Minibinder variants against a Chloroflexota HAD hydrolase-like protein

The starting design was a helical minibinder of 89 residues, modelled against a HAD hydrolase-like protein from Chloroflexota.

Target sequence: MGAVVFDLFGTLIANYDRLHYYEVIERMGEAAGADPIEFRKRWYECYVERLTGVFATESENIQWVCDQLGVAPEPASIERSNQVYREFALPFLMTPRTSSVEMLTALKSRGIKTGLLSDCGPWVPANWADSPFADLIDFPVYSSMSGMKKPNATLYQNAARGLGVNPSECMYVADGNGEELVVARQLGMRAVKIEPWNEPGSAPDADYSNQWDGESVDALSELIEMID

Starting binder sequence: MTYSNLSRSVDSLFDELRERIEEADPSARELLEAFLELALEAKNGRESNDDLFKQALRLFFEFEDDYPDDEDAEYLMLEILEVVFFPGI

Computed backbone of the complex, before any changes:
């Protein structure tokens, strides 16, 4: 096994509370001068565009939503709205889950290549260099920088290629949302589910156990022993 | 954080929705059934579910508009949207 490719949310960092995110989007609408409910609806409706790089920044996404609603926000209103989003989102990227940094450090010390494959908005690549993962991930792949999102097989293949390995030489580690583990396995990767985390201080994850019949681990530290 | 939040499975969410469908008035039932059908199709699919997500999302917004006092059903539908389709940020 020459490389390990990681999902970001729910794997290296915590997932966010979905009801909290829902309310944050409404507060973004208020800050931009839009009706909070209508703003939230349009924000959700452009999910694919956001994750596939149609908007170069979240400020452009906010502006676009306002345009769809017939609102002409001042630049300062867009910046206030973006600040609401950043205050919610950035702490997740800057706060590694328990053991993730130590696990990545151990893999790298063994000469194992490390990758990222994340469905994420443009804020993640924009802030990656300041994250605790910047020097621990050899080749990051972001949906918003790729023009496509999981489970597009090309993303997985790009991650393996960027690490200089075949898919059959990669382990793919994720919480198993959607079809991401199934597609990785179909491409010949060793797909491993990280089970929901209930360690002190961790946010709870949804349980996807009923959808995955392959390998799983209860903690990221177990991956080190699985890679001979 | 509660143990119930940590242990909710995708199948249990669908079972809970089926129970609410049986209790719903006819117009709400029809909407919830359509939503469940889309979520089941997405769960069992092997391709990108973006169009199914957009359709399911529109039904959720319609439910939110037509049944604003049923917060429990709204929360359930939102949770299903997030865990089945996993809209990243």
């Amino acid at each position: 096994m020459g490389a390990v490719v990681f999902d970001l949310f729910g794997t290296l960092i915590a997932n966010y509370d979905r009801l909290h995110y829902y309310e944050v989007i409404e507060r973004m609408g208020e800050a931009a001068g839009a009706d909070p409910i209508e703003f939230r609806k349009r924000w959700y409706e452009c999910y694919v565009e956001r994750l596939t790089g149609v908007f170069a920044t979240e400020s452009e996404n906010i502006q676009w939503v306002c345009d769809q609603l017939g609102v002409a926000p001042e630049p300062a209103s867009i910046e206030r709205s973006n600040q609401v989003y950043r205050e919610f989102a950035l702490p997740f990227l800057m706060t590694p889950r328990t053991s993730s940094v130590e696990m990545l450090t151990a893999l790298k010390s063994r000469g194992i290549k490390t990758g990222l494959l994340s469905d994420c908005g443009p804020w993640v690549p924009a802030n990656w260099a300041d994250s605790p993962f910047a020097d621990l991930i050899d080749f990051p792949v972001y949906s918003s920088m790729s023009g496509m999102k999981k489970p597009n097989a090309t993303l997985y293949q790009n991650a393996a290629r960027g690490l200089g390995v075949n898919p059959s030489e990669c382990m793919y580690v994720a919480d198993g949302n959607g079809e991401e583990l199934v597609v990785a396995r179909q491409l010949g990767m060793r797909a491993v589910k990280i089970e929901p985390w209930n360690e002190p201080g961790s946010a709870p994850d949804a349980d996807y156990s009923n959808q995955w019949d392959g390998e799983s681990v209860d903690a990221l530290s177990e991956l080190i022993e699985m890679i001979d | 954080m509660t143990y119930s939040n940590l242990s909710r499975s995708v199948d249990s969410l669908f079972d809970e929705l089926r129970e609410r469908i049986e209790e719903a008035d006819p117009s709400a039932r029809e909407l919830l059934e359509a939503f469940l059908e889309l979520a089941l199709e997405a769960k069992n699919g092997r391709e990108s579910n973006d169009d199914l997500f957009k359709q399911a999302l529109r039904l959720f917004f319609e439910f939110e508009d037509d049944y604003p006092d049923d917060e429990d059903a709204e929360y359930l539908m939102l949770e299903i949207l997030e865990v089945v389709f996993f809209p990243g940020i």

The binder's third helix lay along the target helix spanning R40 to V48. Binder F53, L57 and F61 made nonpolar contacts there, while D50, E64 and D65 formed salt bridges with target K149, R40 and K41, respectively. The fourth helix faced target R18, L19, Y22 and Y44, and binder V10 and V83 both met target Y208. The binder's terminal I89 sat among target F9, Y16, Y21 and W123.

All structures and outcomes were computed, with each mutation's effect inferred from a predicted interface and never measured. Mutations always refer to the binder, and each variant was made from and compared with the baseline, the best design up to that point.

L6A+D11G+E64D ranked worse than the starting design. In the third helix, E64 had hydrogen-bonded to target Y22 and paired with R40, whereas the shorter aspartate paired with K41. Near the N-terminus, A6 grazed target G201 and G11 made a backbone hydrogen bond to D207. The binder also shifted, and the loss could not be assigned to one mutation.

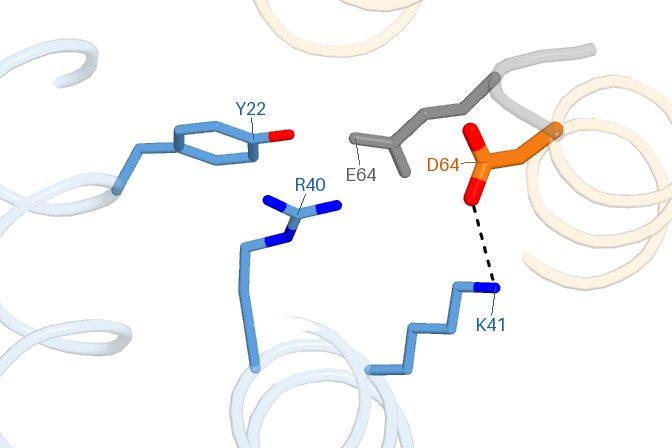
E64D beside target Y22, R40 and K41, with the old side chain in gray, the new one in orange and target residues in blue. Here and below, any dashes link polar atoms that lie close in one sampled model; only those that persist from model to model count as bonds in the text.

Predicted affinity was far lower for R8Q+E64Q+V83E. Position 8 made no lasting contact in either form. Uncharged Q64 lost the bonds to target Y22 and R40, and E83, in the fourth helix, gave up valine's contact with target Y208 to hover near D207 and its neighbors. The binder moved, and its V10 also left Y208. Both the lost salt bridge and the acid replacing a nonpolar contact were plausible causes.

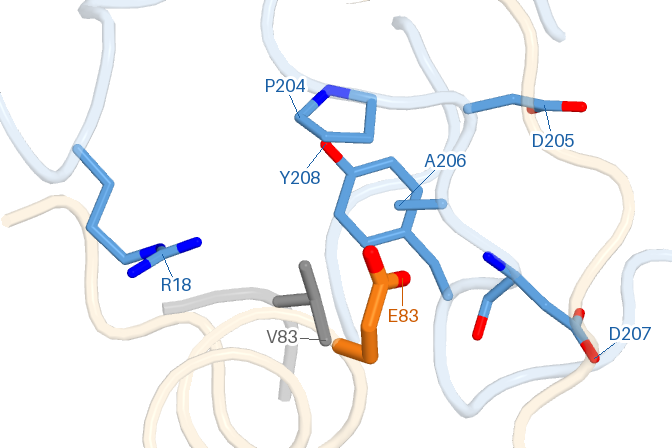
V83E with target R18 and P204 through Y208.

F86S left the ranking about the same. This residue in the binder's tail had rested against target N177, and serine only brushed N177 and G178. Binder E82 gained a hydrogen bond to target Y16. The aromatic ring seemed dispensable in this pose, but the baseline stayed as it was.

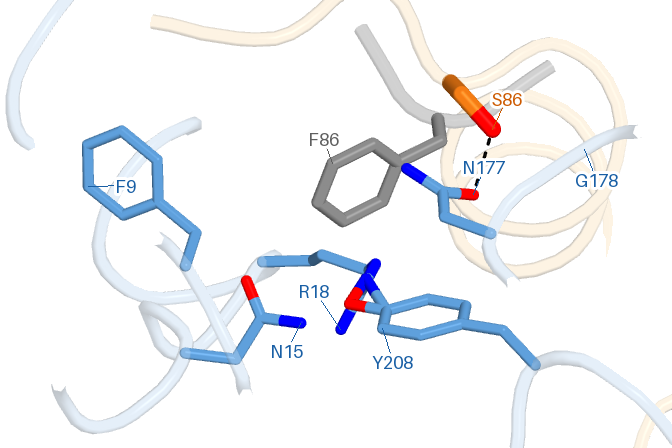
F86S with target F9, N15, R18, N177, G178 and Y208.

G45R+F53L+F85L was expected to be a weaker binder. Loop position 45 remained marginally in touch with target E179, L53 kept phenylalanine's contact with target Y47, and L85 lost a faint one with the same ring. The binder shifted, separating its V10, L57 and I89 from target Y208, E45 and F9, respectively. These wider losses may have mattered more than the small local changes.

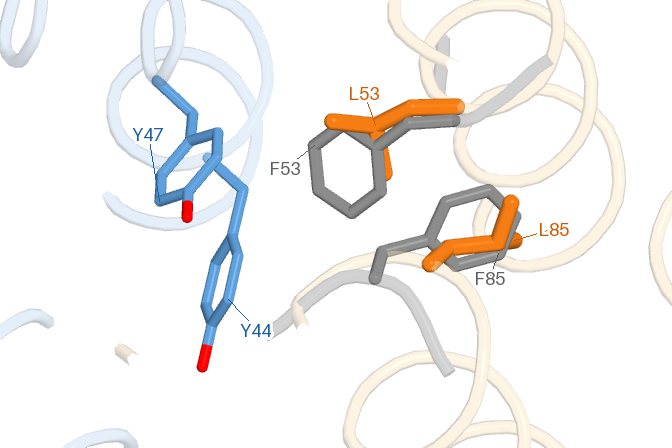
F53L and F85L with target Y44 and Y47.

R8Y ranked better and became the baseline. Arginine, in the N-terminal loop, had found no stable partner. Tyrosine lay against target P204, D205 and A206 and formed backbone-to-backbone hydrogen bonds with D205 and D207, while binder V10 added another with D207. The ring probably suited the proline and alanine surface and helped align the two backbones. Elsewhere, binder L78 gained contact with target Y44, and I89 lost its nonpolar contact with W123.

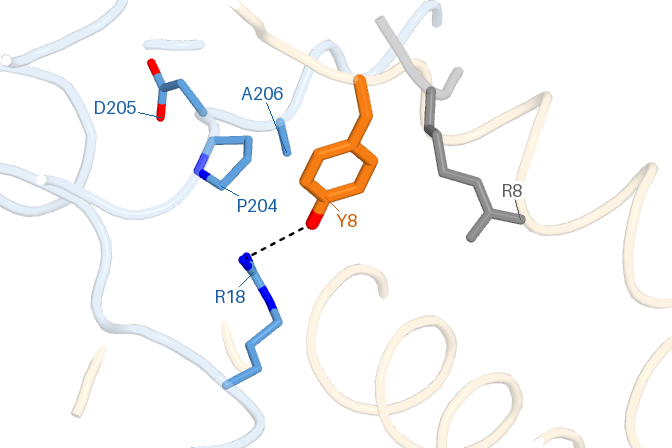
R8Y with target R18, P204, D205 and A206.

E82Q made little difference to predicted affinity and was not kept. Like glutamate, glutamine in this fourth-helix position lay against target R18 and hydrogen-bonded to Y44, and it added a bond to the R18 backbone. Length and hydrogen bonding appeared to matter more here than negative charge.

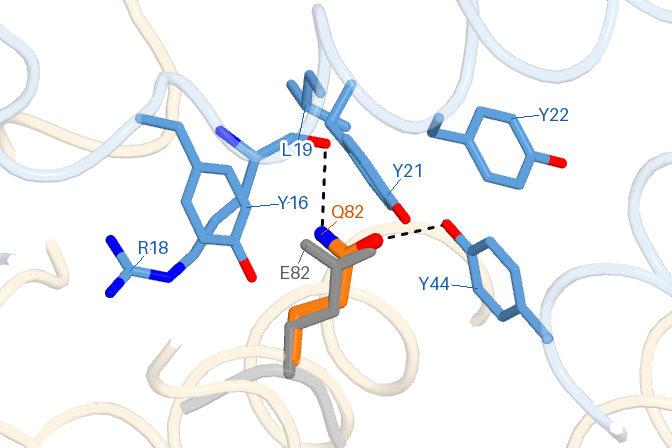
E82Q with target Y16, R18, L19, Y21, Y22 and Y44.

R58T+E64D+V83D ranked far worse. Position 58 stayed clear of the target, while D64 only skimmed target Y22 and R40, both previously bonded to glutamate. D83 looked well accommodated, trading valine's contact with target R18 for a salt bridge and hydrogen-bonding to Y208. However, the tail loosened: binder F86 lost its backbone bond to target Y16 and its contact with Y44, and G88 lost its backbone bond to Y47. The new polar contacts apparently did not compensate.

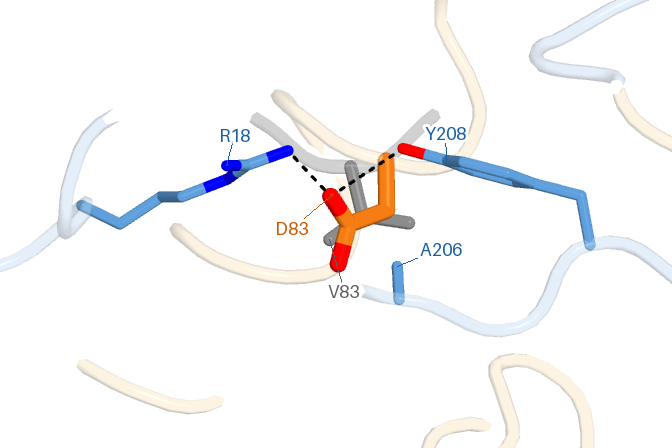
V83D with target R18, A206 and Y208.

With Y3L, the ranking was essentially unchanged, and so was the baseline. Near the binder's N-terminus, tyrosine had rested on target S202 and A203, whereas leucine made no sustained contact. That peripheral interaction seemed to contribute little.

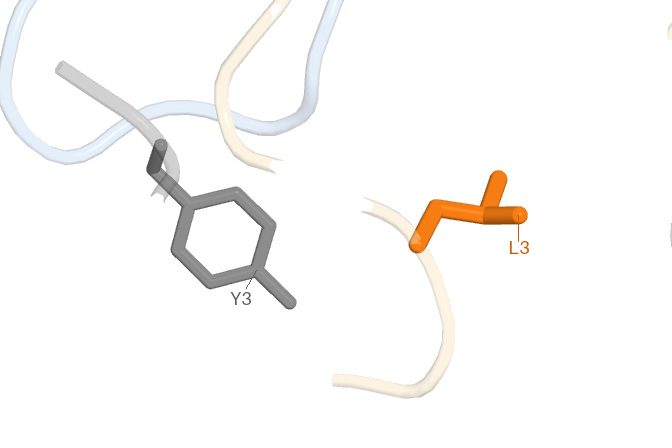
Y3L, with the old binder laid onto the new pose and no target residue near enough to draw.

E82R+P87I+G88R was expected to be a much weaker binder. R82 abandoned target R18 and Y44 for the backbone of A206, and I87 settled against target Y47, which proline had only grazed. R88 kept glycine's backbone bond to Y47 and added salt bridges with target D7, D175 and E180, plus hydrogen bonds to F9 and N15. Yet the binder shifted and its Y8 came away from target P204 and D205. Accommodating the larger residues may have cost more than the charge pairs returned.

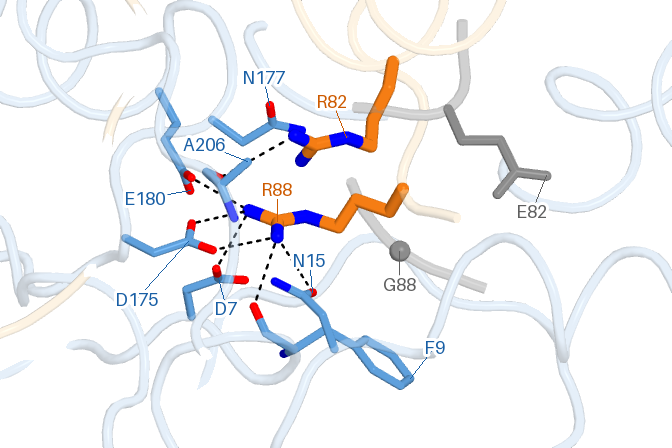
G88R and E82R with target D7, F9, N15, D175, N177, E180 and A206.

Predicted affinity was also far lower with R46M+L78F+I89V. Position 46 remained peripheral, near target E179, and F78 added target R18 and L19 to leucine's contacts with Y22 and Y44. The terminal isoleucine had nestled among target F9, Y16 and Y21, with backbone bonds to Y85, G121 and W123. Valine instead touched L51 and made a backbone bond to Y16. Losing that pocket was a likely cause, although binder Y8 also left target P204 and D205.

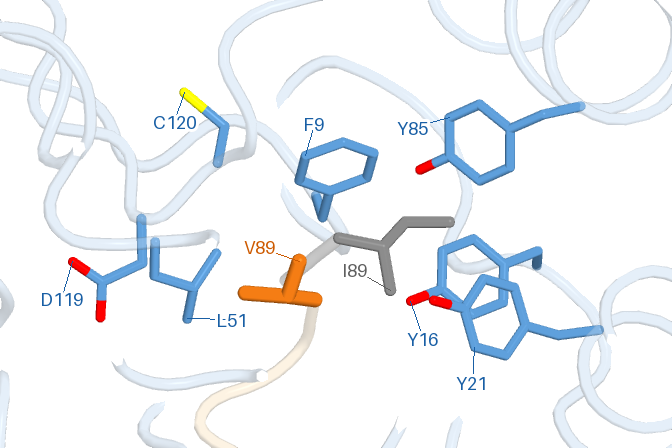
I89V with target F9, Y16, Y21, L51, Y85, D119 and C120.

S7V ranked about level with the baseline and was not adopted. In the N-terminal loop, valine kept serine's contact with target P196 and extended it to W197 and N198. Covering more of this loop brought no evident benefit.

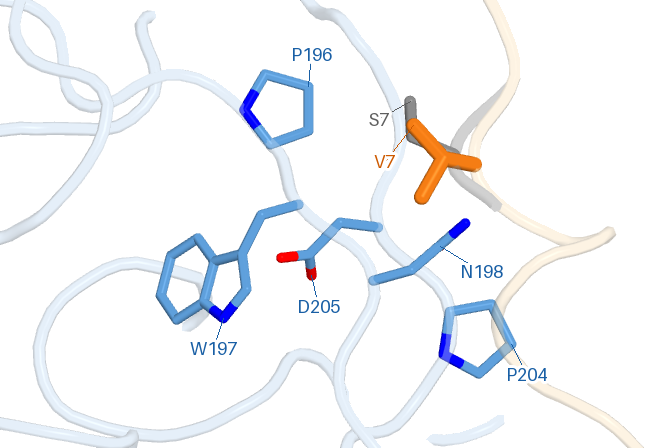
S7V with target P196, W197, N198, P204 and D205.

R46S+D50I+I89G ranked far below the baseline. S46 lost arginine's faint contacts with target E179 and V182. In the third helix, I50 still met target V48 but could not form aspartate's salt bridge with K149. G89 had no side chain to fill the aromatic pocket and lost the terminal backbone bonds too, a probable source of the decline. The binder moved, its Y8 exchanging target P204 and D205 for Y208.

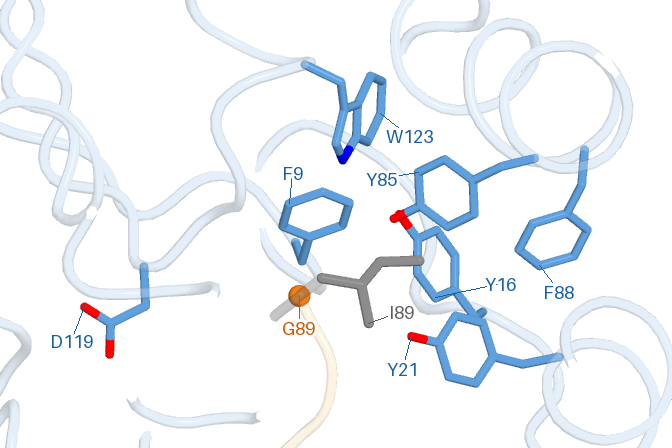
I89G with target F9, Y16, Y21, Y85, F88, D119 and W123.

D11E had no appreciable effect on predicted affinity and was set aside. This first-helix residue went from brushing target S209 to brushing Q211, consistent with a tolerant position at the rim. Binder Y8 lost contact with target P204 at no apparent cost.

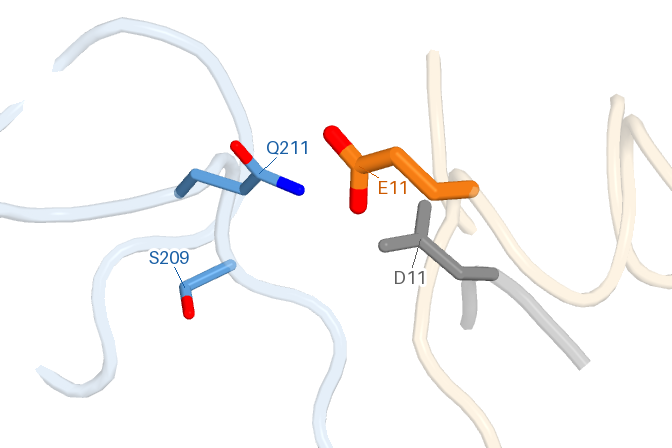
D11E with target S209 and Q211.

For D50E, the ranking held about steady and the baseline was retained. The longer acid lost the salt bridge with target K149 and scarcely reached V48, while binder P87 gained contact with target Y47. Either the salt bridge was worth little or the new contact offset its loss.

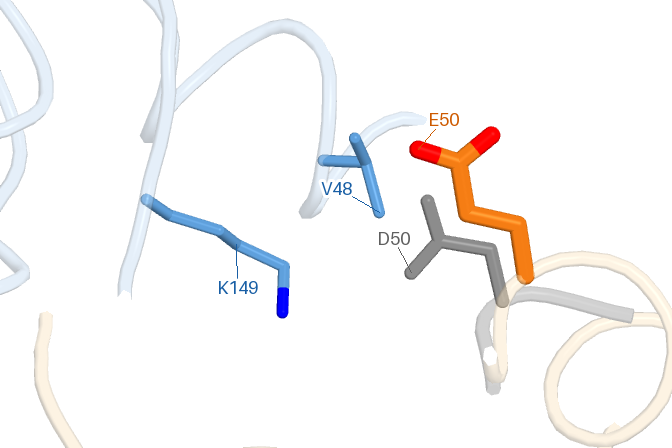
D50E with target V48 and K149.

S9L was expected to be a weaker binder. Serine had sat loosely beside target D207 and S209. Leucine took up a place against target P204, the binder shifted, and neighboring Y8 lost its contacts with P204 and D205, including the D205 backbone bond. The bulkier residue seemed to compete with tyrosine for the same surface, and a new backbone bond from binder V84 to target Y208 did not make up the difference.

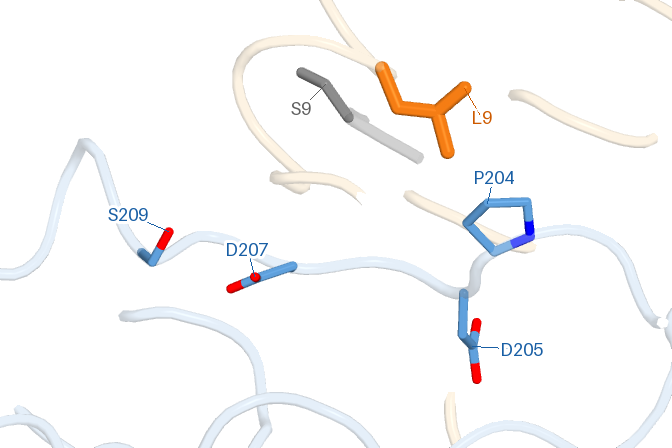
S9L with target P204, D205, D207 and S209.

N5I+S12G+F86M ranked better, and all three mutations joined R8Y in the baseline. I5 lost asparagine's backbone bond to target N198, and position 12 stayed out of contact. In the tail, M86 preserved what phenylalanine had been doing in the R8Y design, lying against target Y21, Y44 and Y47 with a backbone bond to Y16. Binder D11 gained a hydrogen bond to target N210, while Y75 left L19. Flexible methionine may have fitted the tyrosines more easily, but the contacts did not explain the gain, and no variant isolated its source.

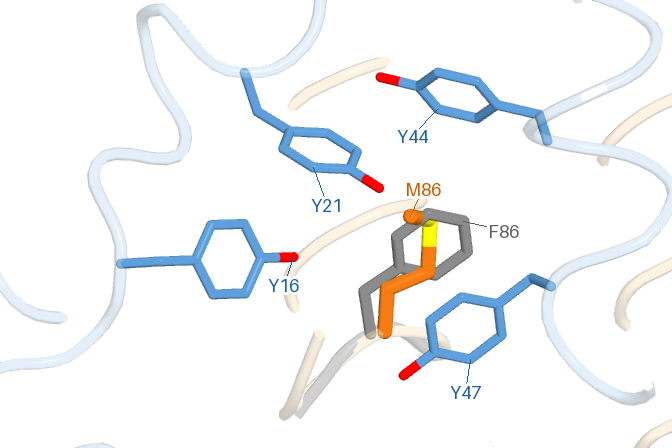
F86M with target Y16, Y21, Y44 and Y47.

F53S+L57A+F60E had lower predicted affinity. All three mutations removed nonpolar bulk from the third helix. S53 lost phenylalanine's contact with target Y47, and A57 no longer reached target Y44 or E45. E60 formed a salt bridge with target R40, which phenylalanine had only skirted, and binder E74 also paired with R40. The added charge pairs apparently could not replace the nonpolar surface, though binder Y8 also lost its backbone bond to target D205.

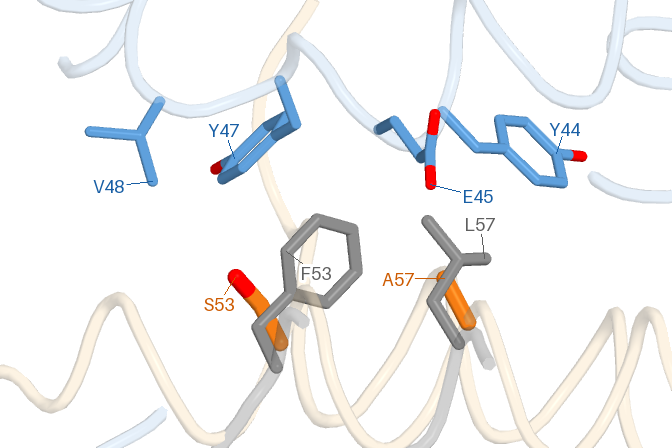
F53S and L57A with target Y44, E45, Y47 and V48.

E82R+F85L+I89L ranked much worse. R82 remained against target R18, bringing like charges together, and lost the hydrogen bond to Y44. L85 lost a slight contact with target Y47. Of isoleucine's aromatic partners, target F9, Y16, Y21 and F88, leucine kept only Y16, and the backbone bonds to G121 and W123 disappeared. Binder M86 also left target Y21. The pocket seemed sensitive to side-chain branching as well as size, although the other mutations could have contributed.

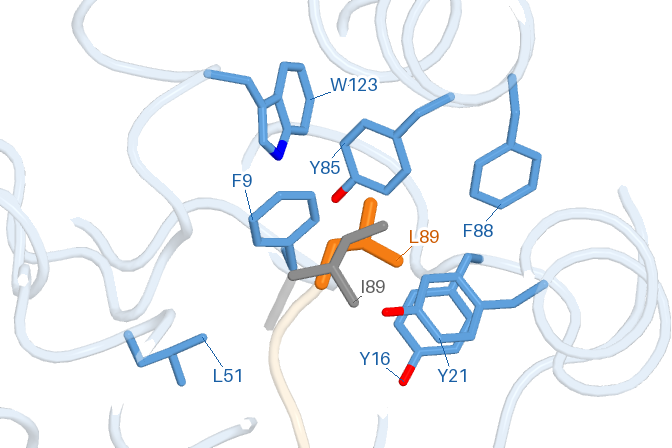
I89L with target F9, Y16, Y21, L51, Y85, F88 and W123.

The best design overall was N5I+R8Y+S12G+F86M, which ranked far better than the start and had a confidently predicted interface.

Its sequence was: MTYSILSYSVDGLFDELRERIEEADPSARELLEAFLELALEAKNGRESNDDLFKQALRLFFEFEDDYPDDEDAEYLMLEILEVVFMPGI

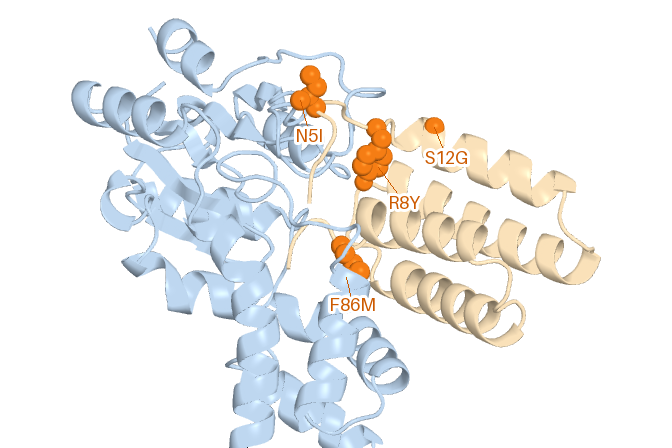
The whole final complex, with the target in pale blue, the binder in pale orange and side chains that differ from the start as orange spheres.

For this target, the predictions favored a binder engaged at both termini, with helices covering the surface between. The clearest preference was for tyrosine at binder position 8, lying on target P204 to A206 with backbone bonds to D205 and D207, and a small serine beside it at 9. At the other end, they favored isoleucine at 89 in the aromatic pocket of target F9, Y16, Y21 and F88. Every variant replacing it ranked far worse, though each carried other mutations. Methionine at 86 sat among the target's tyrosines, without being shown to be essential.

Along the helices, the better-ranked designs kept large nonpolar residues at binder 53 and 57 against target Y47 and Y44, valine at 83 against Y208, and glutamate at 64 reaching R40, preferences also inferred from combined mutations. Position 82 accepted glutamate or glutamine for the hydrogen bond to target Y44, and positions 3, 7, 11 and 50 each tolerated a substitution. The predictions argued against bulk at 9 and, less directly, against acids at 83, arginine at 82 or 88, and new salt bridges gained at the expense of nonpolar fit or backbone hydrogen bonds.